Scientist: The target is a sensor histidine kinase from a Planctomycetota bacterium, with this sequence: MPAPELKSKSRRSLHAPALAELRVALRAFARGSEHARHHTAPRATEGGADALAEARRLARELDDLIAYERAPRLRRVQCSAREIALAARLSLPKAWRTRLLIVQDGLDLPLCTDGALAARALSRLLHNAFEAGSEFVLLSAARRGARVCFSVLDRAPGHGIALERAPEPFAVARAGHAGIGLALAWREAHALDGRVELSRLQGGGTRAQLELRVEANGRPRR

The starting design is a 66-residue minibinder: MKVDLNKLSKEEVKALLRERLRLGSAGSSNSGVPDVIQEALDKGILTFDEVAEILMEHKKEVEEAQ

This is the structural model for those sequences.
């Protein structure tokens, strides 16, 4: 978020190095916490632990916003639904991996796509399902004409948000979460000439589908 | 041939899903498991928990056979 009005408004004494310094410091703080750069135990006081968790979350949101601004660069390769599903599974915390139920039928489906970007998009759908509070998440893949559809199913109550709208940053109302992860999945799918669709399951829960073309069509860079 | 799940009882749909999972594990390709799951959930014939239980049972059976 540039603040040119801050720069133009204060010629003599104020300039926006404080804002720029804050952005740098916030990112460094978040990375230092991730690497356990503080060699001491995580011994923050109760109020300090809350502040650290909030700063980490804000830094992650800033990183997501930066990624949202960048256009993905495609590297199409021959891969399988299995490779994409397993790569997405590895992105999950270990505690979630045992709660992910992967249907084996359909995993040998081949496709020519950017497998790493596809796995990233799928990973965002998996994170969304677990963060919504589902104890188990189901993942399957099936061929639908010229597309392979990955389906992520969860049982989170009250998950029926505006499913008919394309996800926009922060459009999805969710406690403790910005909607940017789902918007990123939508952008990544769109860059792959695919899409993300959400629908409600009868009896509660959400189905998130990542649809990818089986054959790569050269997408214009834009 | 596609089976109309509305013509089956809940227990028959569960049995169908278990059979299709078994066929897939025995090396039958294209056993249709994702389609059965999607239709059963879309039509409310099975709940998510019922499907998850069947999948966990199957995974355990496959692991014990190895």
């Amino acid at each position: 978020m540039p603040a040119p009005e801050l720069k133009s408004k204060s010629r003599r004494s104020l300039h926006a190095p404080a804002l720029a310094e804050l952005r740098v410091a916030l990112r460094a703080f978040a990375r230092g916490s991730e690497h356990a750069r503080h060699h001491t135990a995580p011994r923050a006081t109760e109020g300090g632990a809350d502040a650290l968790a909030e700063a980490r979350r804000l830094a992650r949101e800033l990183d997501d916003l930066i990624a949202y601004e960048r256009a993905p660069r495609l590297r199409r390769v021959q891969c399988s639904a299995r490779e994409i599903a397993l790569a997405a599974r590895l992105s999950l915390p270990k505690a979630w991996r045992t709660r992910l139920l992967i249907v084996q039928d359909g995993l040998d489906l081949p496709l020519c796509t950017d497998g790493a970007l596809a796995a990233r998009a799928l990973s965002r759908l998996l994170h969304n399902a677990f963060e919504a509070g589902s104890e188990f998440v189901l993942l399957s893949a099936a061929r639908r004409g010229a597309r392979v559809c990955f389906s992520v199913l969860d049982r989170a109550p009250g998950h029926g948000i505006a499913l008919e709208r394309a996800p926009e940053p922060f459009a999805v109302a969710r406690a403790g979460h910005a909607g940017i992860g789902l918007a990123l999945a939508w952008r990544e799918a769109h860059a792959l000439d695919g899409r993300v669709e959400l629908s409600r399951l009868q009896g509660g829960g959400t189905r998130a589908q990542l649809e990818l073309r089986v054959e790569a069509n050269g997408r214009p860079r834009r | 041939m596609k089976v109309d799940l509305n013509k089956l009882s809940k227990e028959e749909v569960k049995a169908l899903l278990r059979e299709r999972l078994r066929l897939g594990s025995a090396g039958s390709s294209n056993s249709g498991v994702p389609d059965v799951i999607q239709e059963a959930l879309d039509k409310g014939i099975l709940t998510f928990d019922e499907v998850a239980e069947i999948l966990m049972e199957h995974k355990k059976e496959v692991e014990e056979a190895q």

Colleague: Every structure and outcome here comes from a computational model, and is plausible but untested.

Scientist: The first design mutates the binder's glycine 24 to asparagine and aspartate 35 to glutamate. What happens?

Colleague: It is predicted to bind better, and both mutations carry forward. Gly24, in the first helix, has no steady contact, whereas Asn24 hydrogen-bonds to the side chain and backbone of the target's Asp105. Position 35 gives up its salt bridge to the target's Arg144, and the binder's Ser31 loses its side-chain bond to Asp105. The asparagine may outweigh those losses, but neither mutation is tested alone.

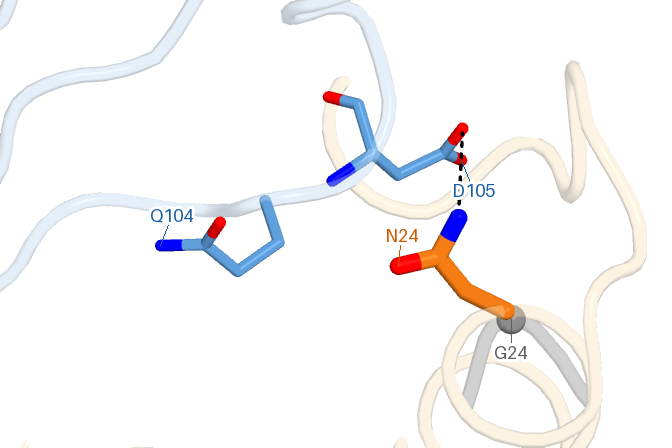
Glycine 24 to asparagine beside the target's Gln104 and Asp105, with the old side chain gray, the new one orange and target residues blue. Here and below, any dashes link polar atoms that lie close in one sampled model; the discussion ignores those that don't recur across predictions.

Scientist: On top of that, what about serine 29 to lysine and lysine 43 to leucine?

Colleague: The pair is expected to enhance affinity, giving a new best design so far. The contacts don't explain why. Before and after, loop position 29 only grazes the target's Asp105, and position 43, in the second helix, only grazes its Gln202.

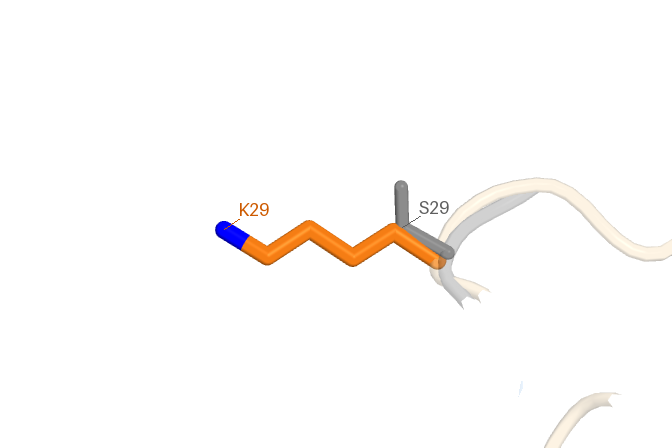
Serine 29 to lysine, with no target residue near enough to be drawn.

Scientist: And leucine 43 to phenylalanine with phenylalanine 48 to histidine?

Colleague: That design is predicted to bind far worse and is dropped. It has no reliable placement on the target, so only the old contacts can guide us. The binder's Phe48, in the third helix, nestles against the target's Phe136, Leu138, Leu153, Asp154 and Arg155. A more polar ring may suit that largely greasy patch poorly, though position 43 could also contribute.

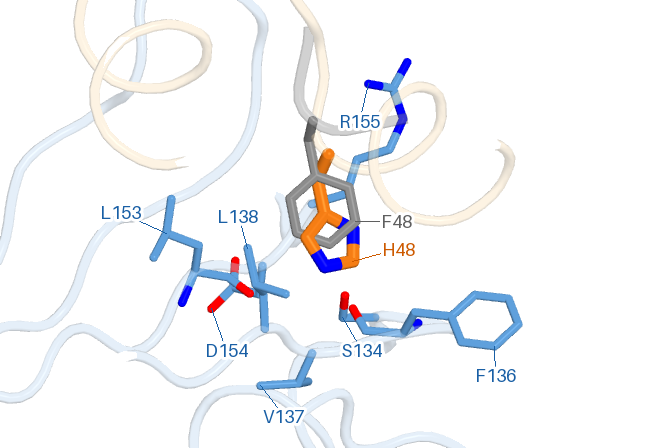
Phenylalanine 48 to histidine, with target residues including Phe136, Leu138, Leu153 and Arg155.

Scientist: How about valine 33 to histidine and aspartate 49 to lysine?

Colleague: They are expected to reduce affinity sharply, again leaving the binder's position uncertain, and neither is kept. In the best design so far, Val33 rests against the target's Val103 and Asp105, and Asp49 forms a salt bridge with its Arg155. Histidine may fit badly, and lysine would put a positive charge near an arginine. Either could be responsible.

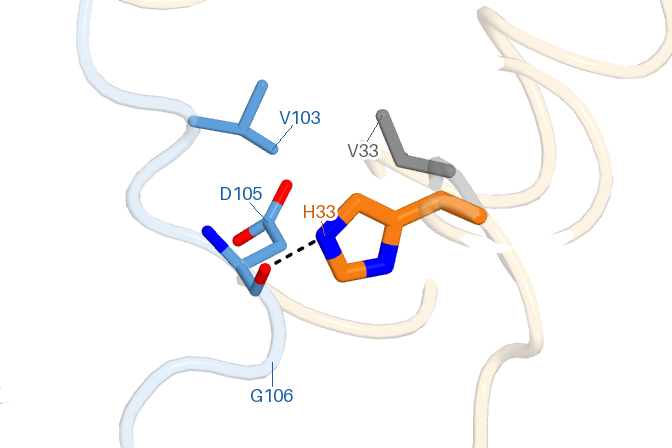
Valine 33 to histidine near the target's Val103, Asp105 and Gly106.

Scientist: What comes of asparagine 24 to glutamate with phenylalanine 48 to valine?

Colleague: This design is predicted to bind much worse and is set aside. Glu24 still bonds to the backbone of the target's Asp105, but brings two negative charges together. Val48 falls short of the target's Phe136 and Leu153, and the binder's Leu55 loses touch with the target's Val103 and Leu138. Repulsion and an underfilled patch are both plausible causes.

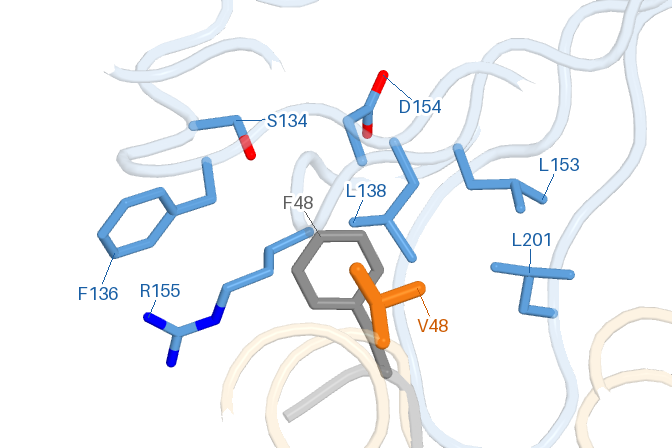
Phenylalanine 48 to valine, with target residues including Phe136, Leu138, Leu153 and Arg155.

Scientist: Next is glutamate 35 to tryptophan with phenylalanine 48 to isoleucine.

Colleague: Together they are expected to reduce affinity, so the best design so far stands. Ile48 reaches the same target residues as phenylalanine, while Trp35 trades glutamate's faint contacts for no steady one. An exposed tryptophan or isoleucine's branched shape might be costly, but the contacts don't settle it.

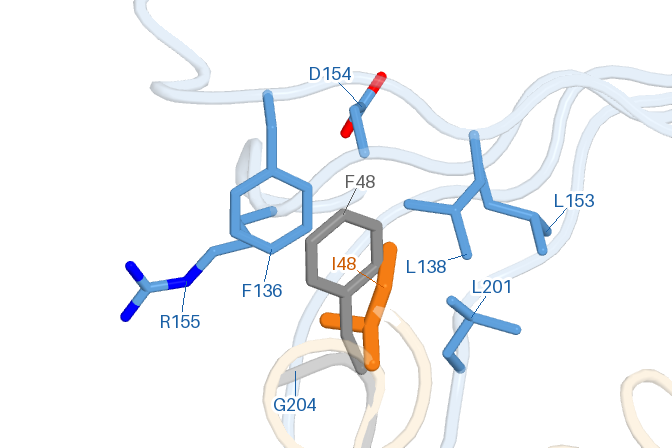
Phenylalanine 48 to isoleucine, with target residues including Phe136, Leu138 and Leu153.

Scientist: What does serine 31 to valine do alone?

Colleague: It is predicted to bind better and becomes the best design so far. Both residues bond to the target's Asp105 through the backbone, and serine's hydroxyl has no bond left to lose. The new contact is nearby, where the binder's Lys29 forms a salt bridge with the target's Asp108. Valine has fewer backbone conformations open to it, so it may hold the loop in a shape that allows this pairing.

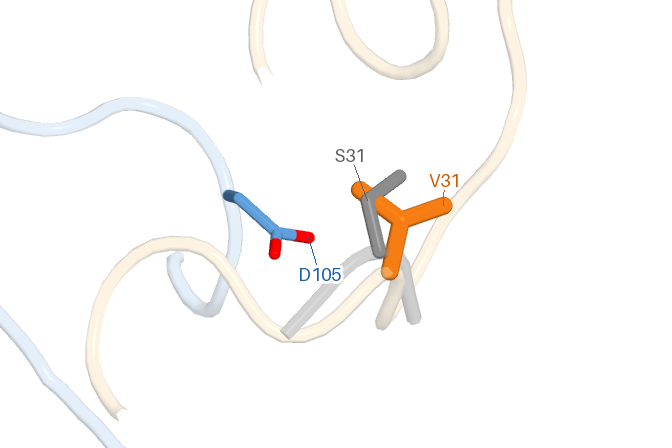
Serine 31 to valine beside the target's Asp105.

Scientist: And phenylalanine 48 to leucine, also alone?

Colleague: Predicted affinity is about the same, so Phe48 stays. Leucine meets the same target residues. Around it, the binder's Ala52 gains contact with the target's Phe136, while Val51 and Met56 lose their contacts with Leu138 and Phe136, respectively. The patch apparently accepts a large hydrophobic side chain without needing an aromatic ring.

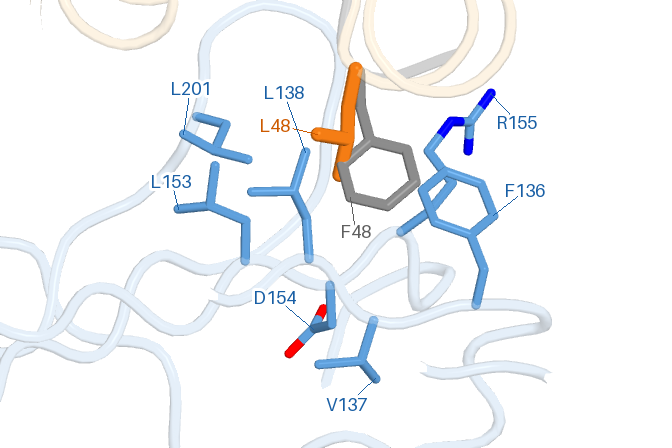
Phenylalanine 48 to leucine, with target residues including Phe136, Leu138 and Leu153.

Scientist: What about aspartate 42 to tyrosine and aspartate 49 to glutamate?

Colleague: The design is predicted to bind worse, and neither mutation is retained. The binder's Asp42 has a salt bridge to the target's Arg207 and a backbone hydrogen bond to its Gln202. Tyr42 loses both, though the binder's Gln38 picks up a hydrogen bond to Arg207. Since Glu49 preserves the bridge to the target's Arg155, position 42 is the likelier cause.

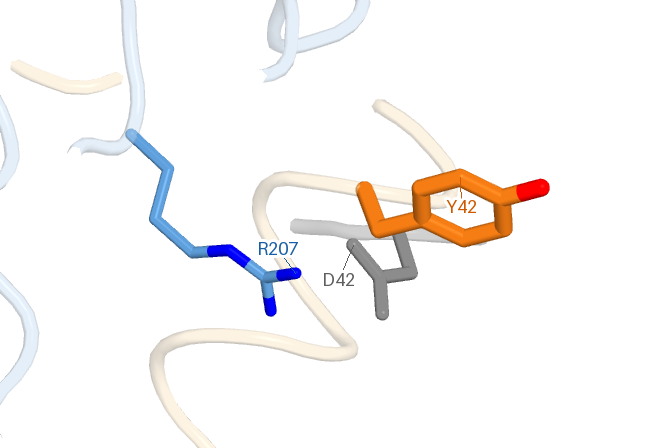
Aspartate 42 to tyrosine near the target's Arg207.

Scientist: How does asparagine 24 to serine fare?

Colleague: It is expected to leave affinity essentially unchanged, and Asn24 remains. The shorter serine merely brushes the target's Gln104 and Asp105, and the binder's Glu35 now lies near Asp105's like charge. Asparagine's hydrogen bonds therefore seem dispensable here, which cautions against crediting them for the first design's gain.

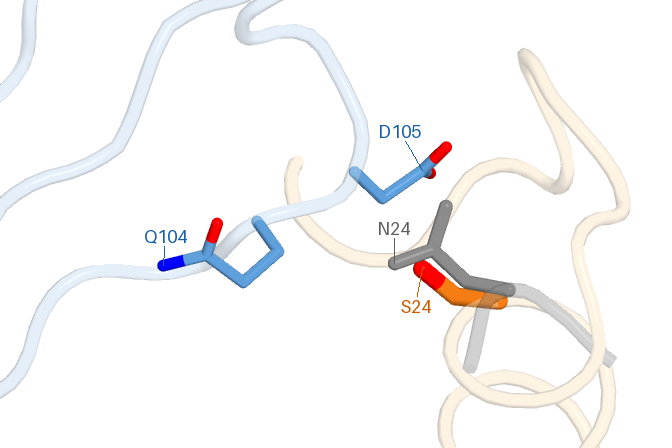
Asparagine 24 to serine beside the target's Gln104 and Asp105.

Scientist: Then there is valine 33 to leucine with phenylalanine 48 to serine.

Colleague: That one is predicted to bind far worse and is discarded. Leu33 keeps valine's contacts with the target's Val103 and Asp105, but small, polar Ser48 hardly reaches the patch that phenylalanine covers. The binder's Asn24 also loses a bond to Asp105. Lost hydrophobic burial at 48 is the likeliest explanation, though the leucine isn't tested separately.

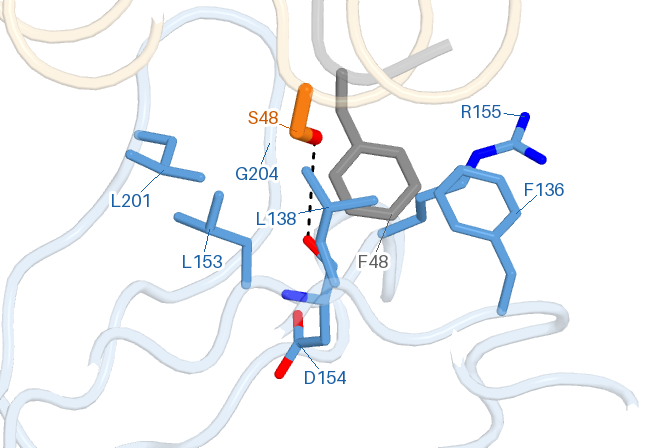
Phenylalanine 48 to serine, with target residues including Phe136, Leu138, Leu153 and Arg155.

Scientist: And glutamine 38 to glutamate with leucine 55 to isoleucine?

Colleague: Little change in affinity is expected, and neither is adopted. Where Gln38 only skims the surface, Glu38 forms a salt bridge with the target's Arg207 and hydrogen bonds with its Ser151 and Gln209. Meanwhile, Ile55 keeps contact with the target's Leu138 but loses Leu101 and Val103. A polar gain may be offsetting a hydrophobic loss.

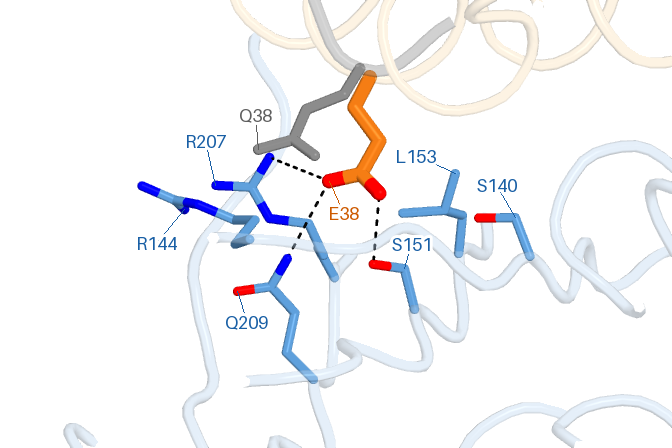
Glutamine 38 to glutamate, with target residues including Ser151, Arg207 and Gln209.

Scientist: What follows from isoleucine 37 to leucine and alanine 52 to valine?

Colleague: The design is predicted to bind about as well, so the best design so far is unchanged. Position 37 stays at the fringe of the interface. Val52 reaches further than alanine and sits against the target's Leu101 and Phe136. There seems to be room for it, but the added contact brings no evident benefit in this pair.

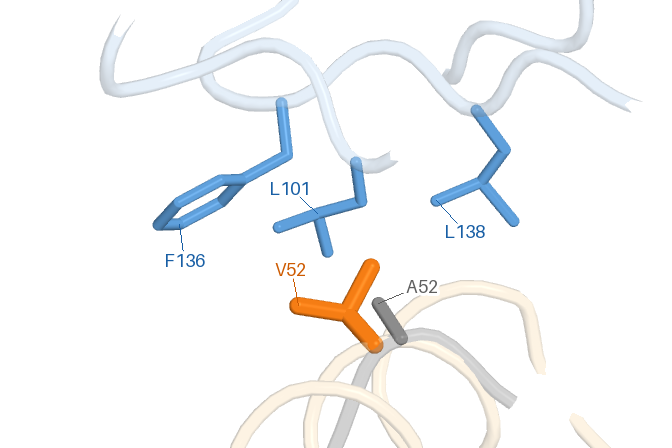
Alanine 52 to valine near the target's Leu101, Phe136 and Leu138.

Scientist: How about asparagine 30 to serine and leucine 41 to tyrosine?

Colleague: These are expected to reduce affinity greatly and are not kept. Tyr41 makes more contact than leucine, lying against the target's Leu153 and Leu201 and bonding to its Gly204 backbone. However, the binder's position 30 loses its backbone bond to the target's Asp105, and Asn24 loses its bonds there too. The bulky tyrosine may shift the binder, or serine may reshape the loop.

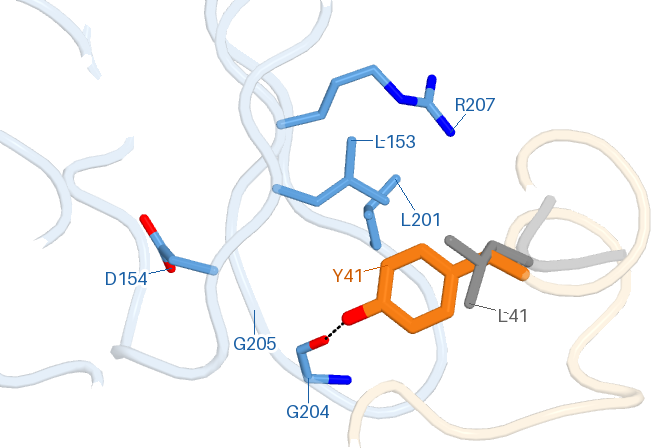
Leucine 41 to tyrosine, with target residues including Leu153, Leu201 and Gly204.

Scientist: And asparagine 30 to tyrosine with leucine 43 to arginine?

Colleague: Predicted binding stays about level, and neither carries forward. Tyr30 preserves the backbone bond to the target's Asp105, lies along its Gly106, Asp108 and Leu109, and bonds to the Asp108 backbone. Arg43, like leucine, only grazes the target's Gln202. The contacts don't show why the extra coverage brings no gain.

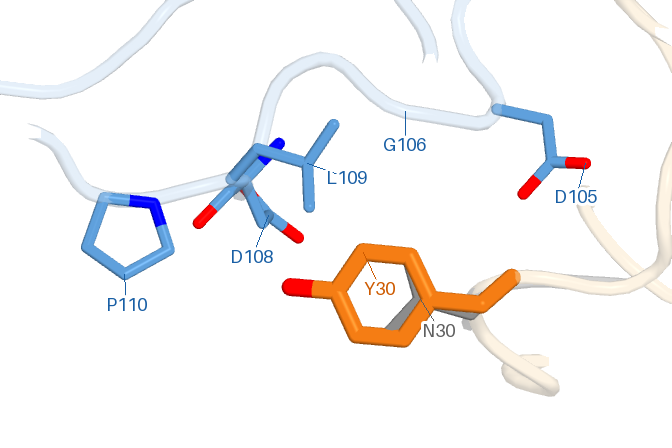
Asparagine 30 to tyrosine, with target residues including Asp105, Gly106, Asp108 and Leu109.

Scientist: Which design is best overall?

Colleague: The one combining glycine 24 to asparagine, serine 29 to lysine, serine 31 to valine, aspartate 35 to glutamate and lysine 43 to leucine. It is predicted to bind far better than the start, with a confidently modelled interface. Its sequence is: MKVDLNKLSKEEVKALLRERLRLNSAGSKNVGVPEVIQEALDLGILTFDEVAEILMEHKKEVEEAQ

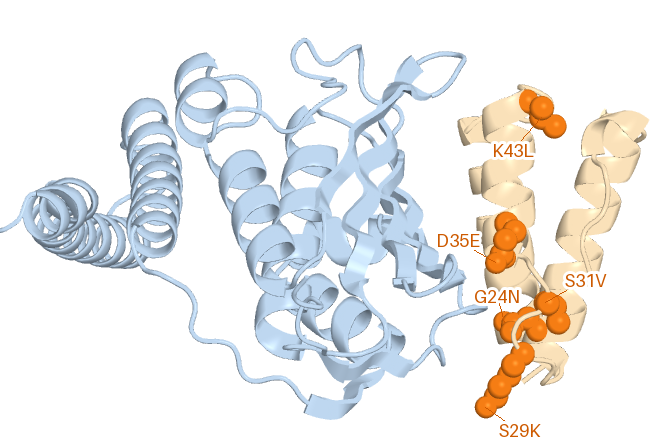
The final complex, with the target pale blue, the binder pale orange and side chains that differ from the start as orange spheres.

Scientist: So what does this target want from a binder?

Colleague: The predictions favor hydrophobic cover for its strands. The binder needs a large nonpolar residue at 48, phenylalanine or leucine, against the target's Phe136, Leu138 and Leu153. The binder's Val51, Leu55 and Met56 extend that cover toward the target's Leu101 and Val103, with Val33 and Pro34 also meeting Val103.

They also favor a loop whose backbone, from binder positions 30 to 33, hydrogen-bonds to the target's Asp105, helped by valine at 31. Asparagine or serine serves at 24. Complementary charges complete the interface, pairing the binder's Lys29, Asp42 and Asp49 with the target's Asp108, Arg207 and Arg155, respectively.

The things to avoid, each inferred from paired mutations, are small or polar residues at 48, an acid at 24, and loss of the acids at 42 or 49. Extra contacts, like those at 30, 38, 41 and 52, are no guarantee of better predicted binding.